# Substitutions in a nanobody against a DUF951 domain

A lysine, positively charged and flexible, sat just ahead of a greasy isoleucine-isoleucine-leucine stretch in a strand near the target's C-terminus. The target was a DUF951 domain-containing protein from Acholeplasmatales, possibly a single domain of the full protein, and the binder was a nanobody (VHH). All structures and changes in binding described here were computed, and none was measured.

Target sequence: MTKTIANYNLGDILEFKKLHPCGGKQWKVIRTGVDYKLECTTCKRVIIIPRIELAKKIKKIILQTEIPQ

Starting binder: EVQLQASGGGLVQAGGSLRLSCAASGRTSSIEVMAWFRQAPGKEREFVTAIALRRDLTSYTDSVKGRFTISRDNAKNTVYLEMNSLKPEDTAVYYCATPLAGTLVMLSKPSSYAYWGQGTQVTVSS

Here is the predicted structure of the unmutated complex.
Amino acid sequence: MTKTIANYNLGDILEFKKLHPCGGKQWKVIRTGVDYKLECTTCKRVIIIPRIELAKKIKKIILQTEIPQ
Amino acid sequence: EVQLQASGGGLVQAGGSLRLSCAASGRTSSIEVMAWFRQAPGKEREFVTAIALRRDLTSYTDSVKGRFTISRDNAKNTVYLEMNSLKPEDTAVYYCATPLAGTLVMLSKPSSYAYWGQGTQVTVSS
Repeated sequence: MTKTIANYNLGDILEFKKLHPCGGKQWKVIRTGVDYKLECTTCKRVIIIPRIELAKKIKKIILQTEIPQ
Repeated sequence: EVQLQASGGGLVQAGGSLRLSCAASGRTSSIEVMAWFRQAPGKEREFVTAIALRRDLTSYTDSVKGRFTISRDNAKNTVYLEMNSLKPEDTAVYYCATPLAGTLVMLSKPSSYAYWGQGTQVTVSS
């Protein structure tokens, strides 16, 4: 049973369990929604992945926090 | 500035439960992430769990999944750690922490966190 699907924001860095073929494993969120658009921080390739599939691939989460103004 | 106060520790038998609290004061509107770490004597501080308040996201270290639950009370600026099915290896001083606003935060890394509460002792006897 699924309780909550995580909501990542633009600029968050997601580290996947598997390496990208370029040797990188960190992906920057560049679009949110029912599908996420992610950019590899090493080779700049872009993938689109459904929100539900994304949670299965993540090993580590790096969040960009904001300065309140 | 942010001040954090952890409380709720104690002595329990294996299989028991405790609820820890981390109350925040000061500039609490800047708090986006709250995490719990623990440290057993002679060991390094290790990640237990974190909650990302704006993202509706929780993360748990594998050894506590299914046993521990992190939650928040929106009205009180307080984050809780419900600990069930406690084991002797859960014995540690538990610390809550929050990062400096506007930083990249690796949830499981202590160095991502700028503000730390005083710890609360949890002791689980067999």

Numbering ran sequentially along each chain, without an antibody scheme. Each candidate was built on, and compared with, the best design up to that point, called the parent sequence.

## E32Q and V33L

These CDR1 substitutions removed a charge and lengthened a hydrophobic side chain. The starting binder could not be placed reliably on the target, so neither old residue had known contacts. In predicted binding against the parent sequence, the advantage went to the parent. The candidate was also unplaced, leaving no structural explanation.

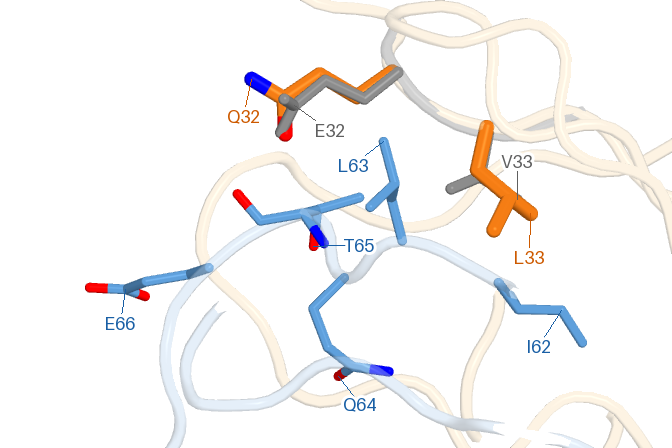
E32Q and V33L near target I62, L63, Q64, T65 and E66, with the old binder laid onto the new pose (old side chains gray, new ones orange, target residues blue). These views use one predicted model apiece and draw its polar contacts as dashes; some don't hold up in repeat predictions, and the text doesn't count them.

## R54A and L100P

R54A truncated a CDR2 arginine and L100P constrained the CDR3 backbone, both at positions without established contacts. What the pair did to predicted binding was weaken it. No dependable complex emerged, and the two effects could not be separated.

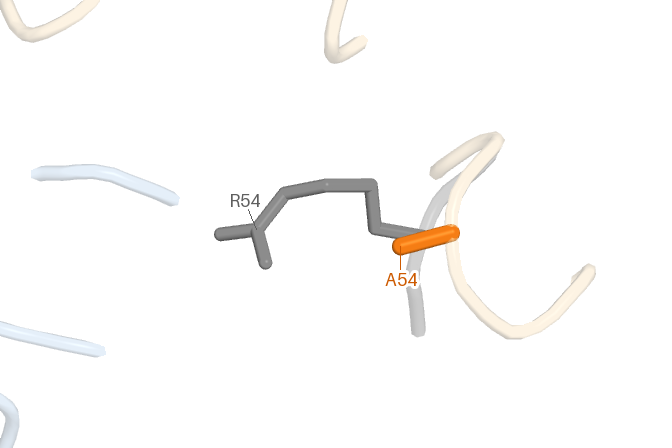
R54A, with the old binder laid onto the new pose and no target residue close enough to draw.

## A101I

A bulky, branched isoleucine replaced a CDR3 alanine whose partners were unknown. The computed verdict was a loss. The binder's position stayed uncertain, so contacts offered no reason.

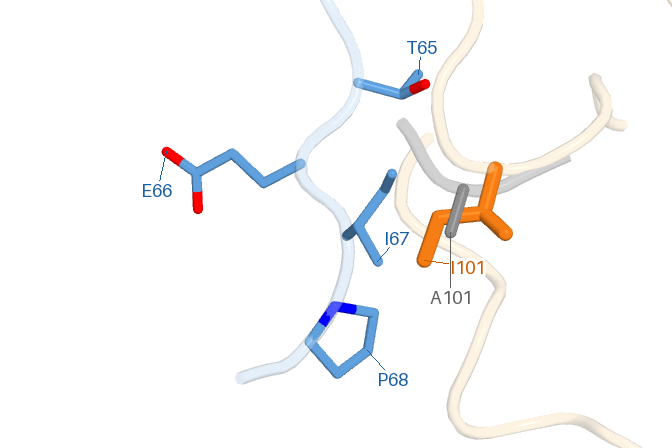
A101I near target T65, E66, I67 and P68.

## T103Y and L107K

This candidate put an aromatic ring and a positive charge into CDR3, still without a reference pose. Together they were expected to lower affinity for the target. The complex remained unresolved, and neither substitution could be singled out.

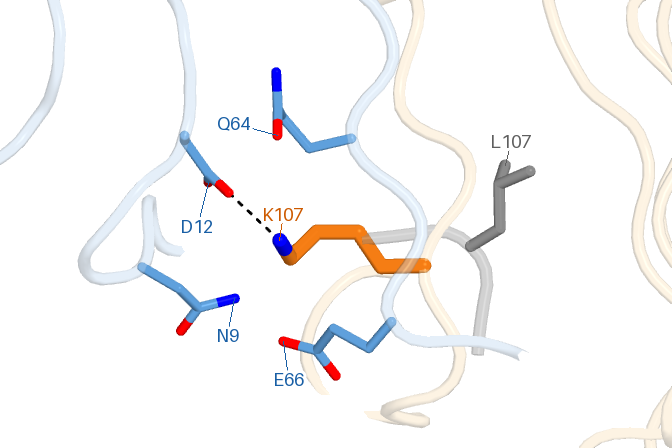
L107K near target N9, D12, Q64 and E66, with the old binder laid onto the new pose.

## L107M

Methionine, unbranched but still hydrophobic, replaced a CDR3 leucine with no assignable contacts. With L107M introduced, predicted affinity rose, and the candidate became the parent sequence. The binder now took a credible pose, with M107 resting against target L63. A flexible chain may have fitted that leucine more easily than a branched one.

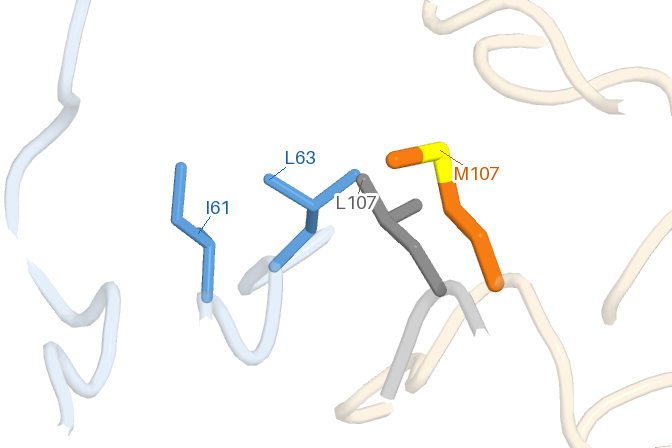
L107M near target I61 and L63.

## E32F

E32 in CDR1 lay against target T65 and E66 and hydrogen-bonded to the E66 backbone. Comparing E32F with the parent sequence gave the parent a large advantage in predicted binding. The pose was no longer reliable. Phenylalanine has no side-chain hydrogen-bonding group, and its ring probably suited this polar loop poorly.

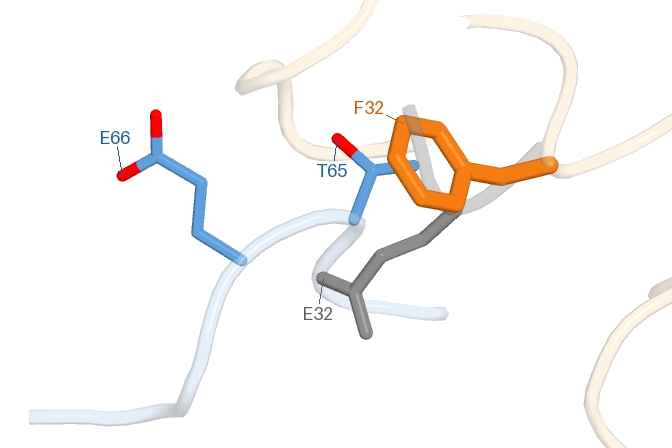
E32F near target T65 and E66.

## M106D

M106 in CDR3 made hydrophobic contact with target I62, and the substitution put a short acid in its place. Its effect on predicted binding was to strengthen it greatly, and it was carried forward alongside L107M.

D106 lay against target K60 and formed a salt bridge with it. Binder L104 also gained contact with target I13, while binder R55 lost a backbone hydrogen bond to target N7. Pairing with the lysine was apparently worth more than covering I62, and may have seated the neighbouring part of CDR3 better.

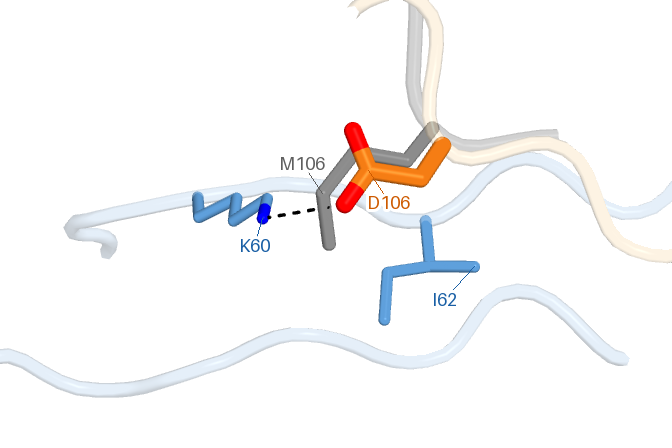
M106D near target K60 and I62.

## M107Y

Tyrosine replaced the CDR3 methionine that rested on target L63. The modelled verdict was a loss. Y107 only grazed target K60 and I61, and binder L57 also came away from L63. The rigid ring seemed unable to follow methionine's path to that leucine.

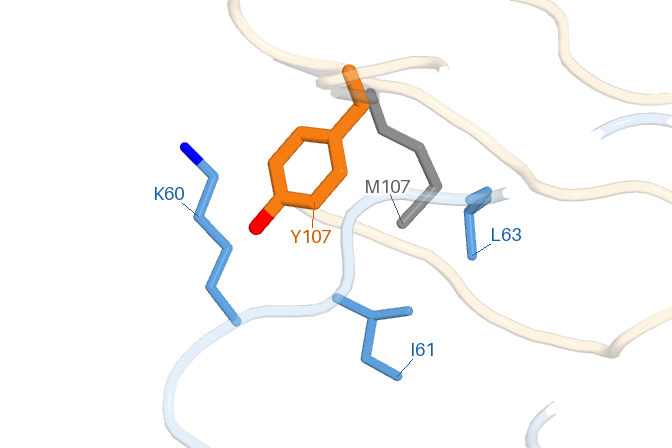
M107Y near target K60, I61 and L63.

## L104V

L104 in CDR3 nestled among target I13, I62 and Q64. Shortening it to valine was expected to lower affinity sharply. The candidate had no trustworthy docking position. Valine, which branches next to the backbone, probably lacked the reach and shape to cover both isoleucines.

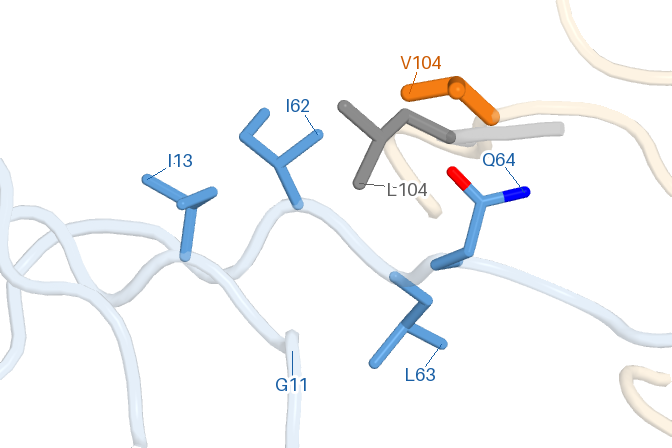
L104V near target G11, I13, I62, L63 and Q64.

## L100S and V105Y

In CDR3, L100 only brushed target T65, while V105 formed a backbone-to-backbone hydrogen bond with target L63. With serine and tyrosine introduced, predicted affinity fell steeply. No convincing pose remained. A large ring at 105 might have disturbed the backbone pairing, but L100S could also have contributed.

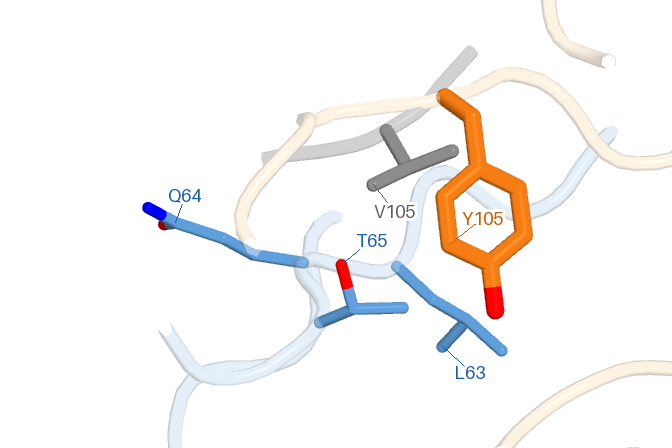
V105Y near target L63, Q64 and T65.

## E32K

This substitution reversed the charge of the CDR1 glutamate, which touched target T65 and hydrogen-bonded to the E66 backbone. Between candidate and parent sequence, predicted binding favored the parent.

K32 kept the T65 contact but not the hydrogen bond. Binder G102 gained a backbone-to-backbone bond with T65, but binder S30 left target P68, and binder R55 lost both its contact with target L63 and its bond to the Q64 backbone. Lysine's side chain cannot accept a hydrogen bond, which may have mattered more than the nearby negative charge of E66.

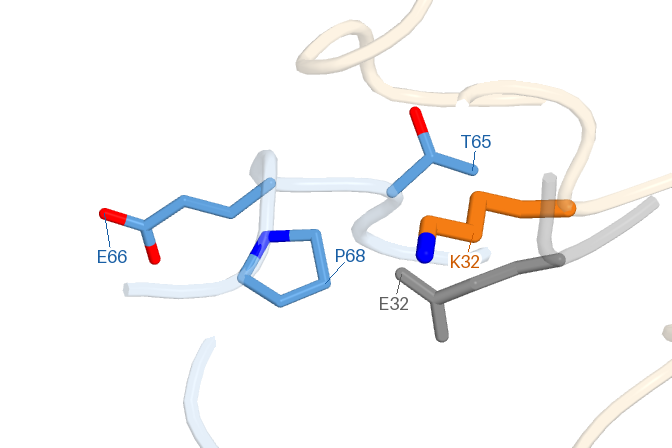
E32K near target T65, E66 and P68.

## D106E

D106 in CDR3 held the salt bridge to target K60, and glutamate offered the same charge on a longer chain. What this did to computed binding was weaken it. E106 kept the bridge and added contact with target I62, but binder L57 lost target L63. Charge alone was apparently not enough, and the extra methylene may have shifted the binder out of its better fit.

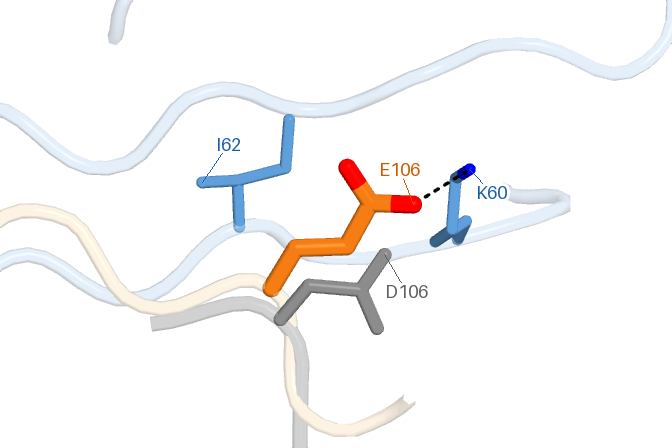
D106E near target K60 and I62.

## R54T and R55K

In CDR2, R54 had no persistent partner. R55 touched target N9 and L63, formed a salt bridge with D12 and hydrogen-bonded to the Q64 backbone. The predicted verdict on the pair was a large loss.

T54 likewise found no lasting contact. K55 retained D12 and L63 but lost N9 and the Q64 bond, and binder L57 slipped off L63. Lysine probably could not serve as many partners as arginine's broad guanidinium group, although the pair did not isolate that effect.

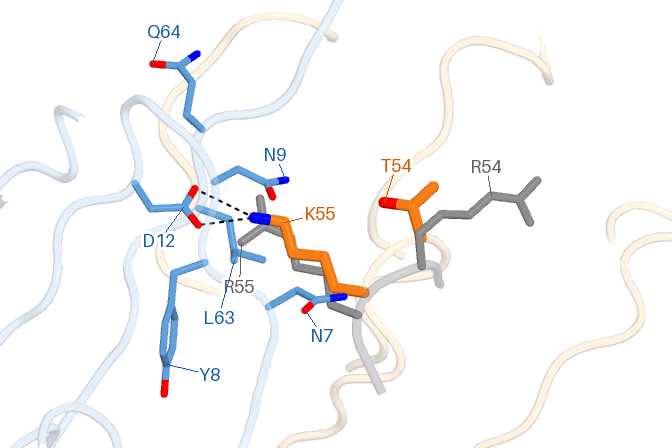
R55K and R54T, with target N7, Y8, N9, D12, L63 and Q64.

## L104I and D106E

Both CDR3 substitutions were conservative, one at the leucine contacting target I13, I62 and Q64, the other at the aspartate paired with K60. They were expected to lower affinity substantially. The binder could no longer be positioned with confidence. D106E alone had cost less and kept a pose, suggesting that isoleucine added to the damage, perhaps because it branches next to the backbone as valine does.

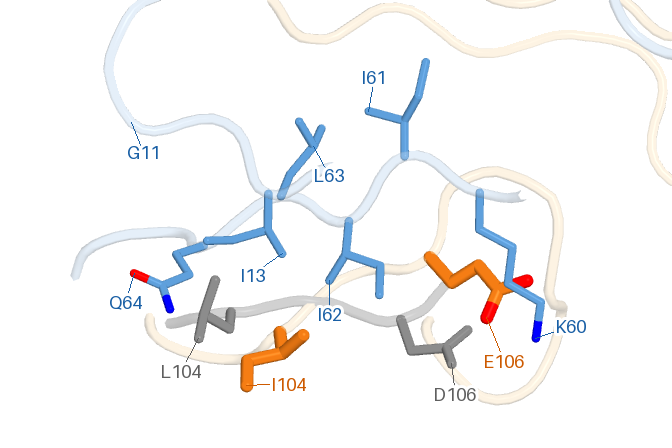
L104I and D106E near target G11, I13, K60, I61, I62, L63 and Q64.

## G102V

G102 in CDR3 hydrogen-bonded through its backbone to target Q64 and T65. With valine introduced, modelled affinity dropped sharply. No reliable complex formed. The close backbone approach may have left no room for a side chain, or required a conformation that glycine adopts most easily.

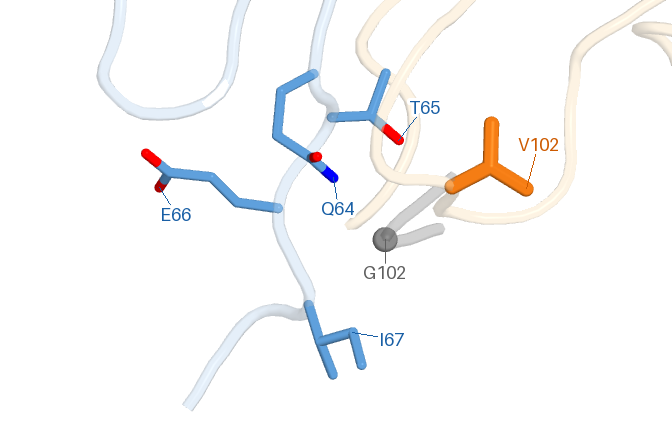
G102V near target Q64, T65, E66 and I67, with the variant laid onto the earlier design's pose.

## G102L

Leucine, which branches farther out than valine, replaced the same glycine bonded to target Q64 and T65. Against the parent sequence, the predicted advantage lay heavily with the parent. The pose again became uncertain, suggesting that the difficulty was bulk or lost flexibility rather than the branch point.

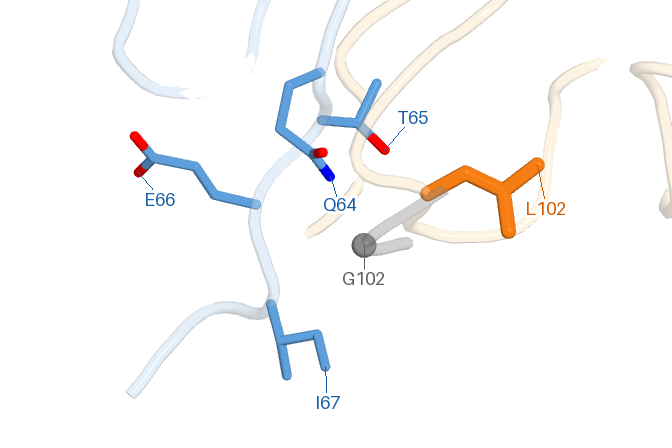
G102L near target Q64, T65, E66 and I67, with the variant laid onto the earlier design's pose.

## R55S and G102N

Serine replaced the CDR2 arginine that engaged target N9, D12, L63 and Q64, and asparagine replaced the CDR3 glycine bonded to Q64 and T65. Their joint effect on predicted binding was to weaken it greatly. The candidate lacked a dependable pose. Either the missing arginine or the added side chain at 102 could have been responsible.

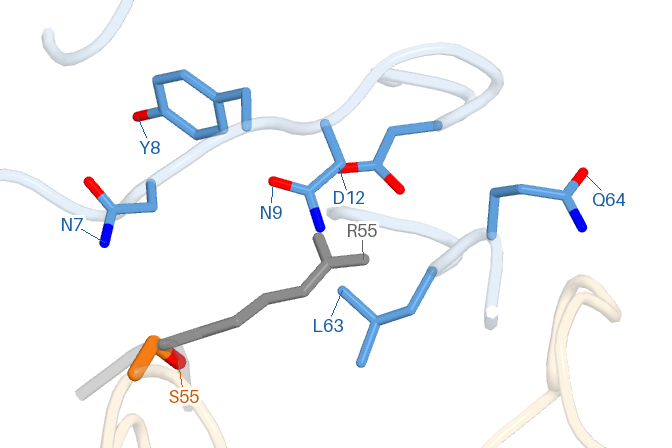
R55S near target N7, Y8, N9, D12, L63 and Q64, with the variant laid onto the earlier design's pose.

## E32N and L100R

E32 in CDR1 touched target T65 and bonded to the E66 backbone, while L100 in CDR3 only skimmed T65. The computed verdict was a gain, and both substitutions entered the parent sequence.

N32 preserved the T65 contact and the hydrogen bond, and R100 stayed as marginal as the leucine had been. The new interaction lay elsewhere, in a salt bridge between binder R54 and target E66. Removing an acid and adding a base may have made the binder more welcoming to E66, but neither substitution was tested alone.

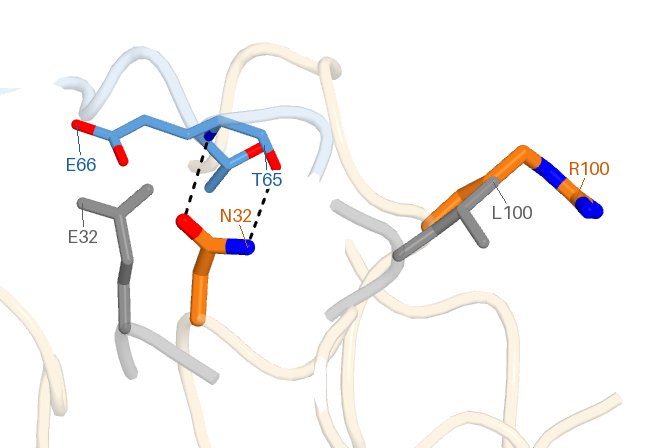
E32N and L100R, with target T65 and E66.

## R55T

Threonine replaced the CDR2 arginine that reached target N9, D12, L63 and Q64. R55T was expected to lower affinity markedly. T55 touched only target N7, and the salt bridge and hydrogen bond were gone. This single substitution supported the inference that position 55 needed arginine's length and charged head.

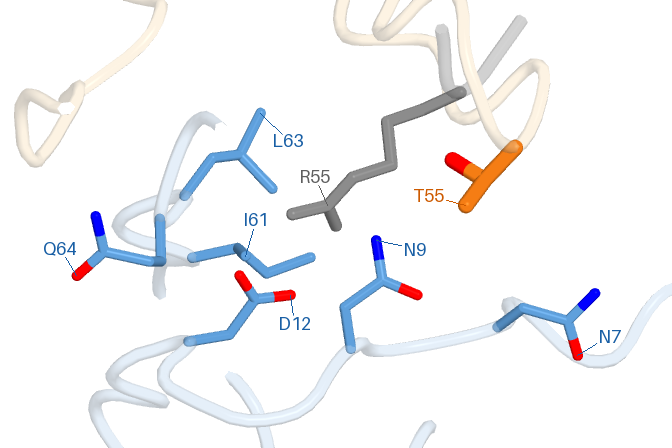
R55T near target N7, N9, D12, I61, L63 and Q64.

## The resulting design

The best design overall carried E32N, L100R, M106D and L107M. Its predicted binding was far better than that of the starting nanobody, though confidence in the modelled interface was only moderate.

Final binder: EVQLQASGGGLVQAGGSLRLSCAASGRTSSINVMAWFRQAPGKEREFVTAIALRRDLTSYTDSVKGRFTISRDNAKNTVYLEMNSLKPEDTAVYYCATPRAGTLVDMSKPSSYAYWGQGTQVTVSS

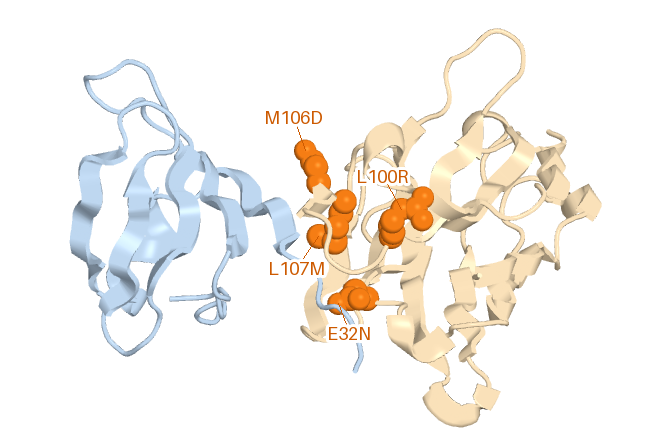
The whole final complex, with the target pale blue, the binder pale orange and the side chains that differ from the start as orange spheres.

## What the predictions favored

The predictions favored a CDR3 running along the target's K60 to T65 stretch, held by backbone hydrogen bonds from binder G102 to target Q64 and T65, from T103 to T65, and from V105 to L63. Along that loop they favored glycine at 102, leucine at 104 against target I13, I62 and Q64, a short acid at 106 for K60, and flexible methionine at 107 on L63.

In CDR2, they favored arginine at 55 to join target N9, D12, L63 and Q64, with binder R54 available to pair with E66. In CDR1, binder S30 rested on target P68, and position 32 appeared to suit a polar side chain able to bond to the E66 backbone. Asparagine there did best, in combination with R100.

The substitutions to avoid, on these predictions, were added bulk at 102, valine and probably isoleucine at 104, aromatic rings at 32, 107 and possibly 105, lysine at 32, and shorter replacements for R55. Even glutamate at 106 fell short despite keeping the salt bridge, so the target appeared to want side chains matched in length and shape as well as charge.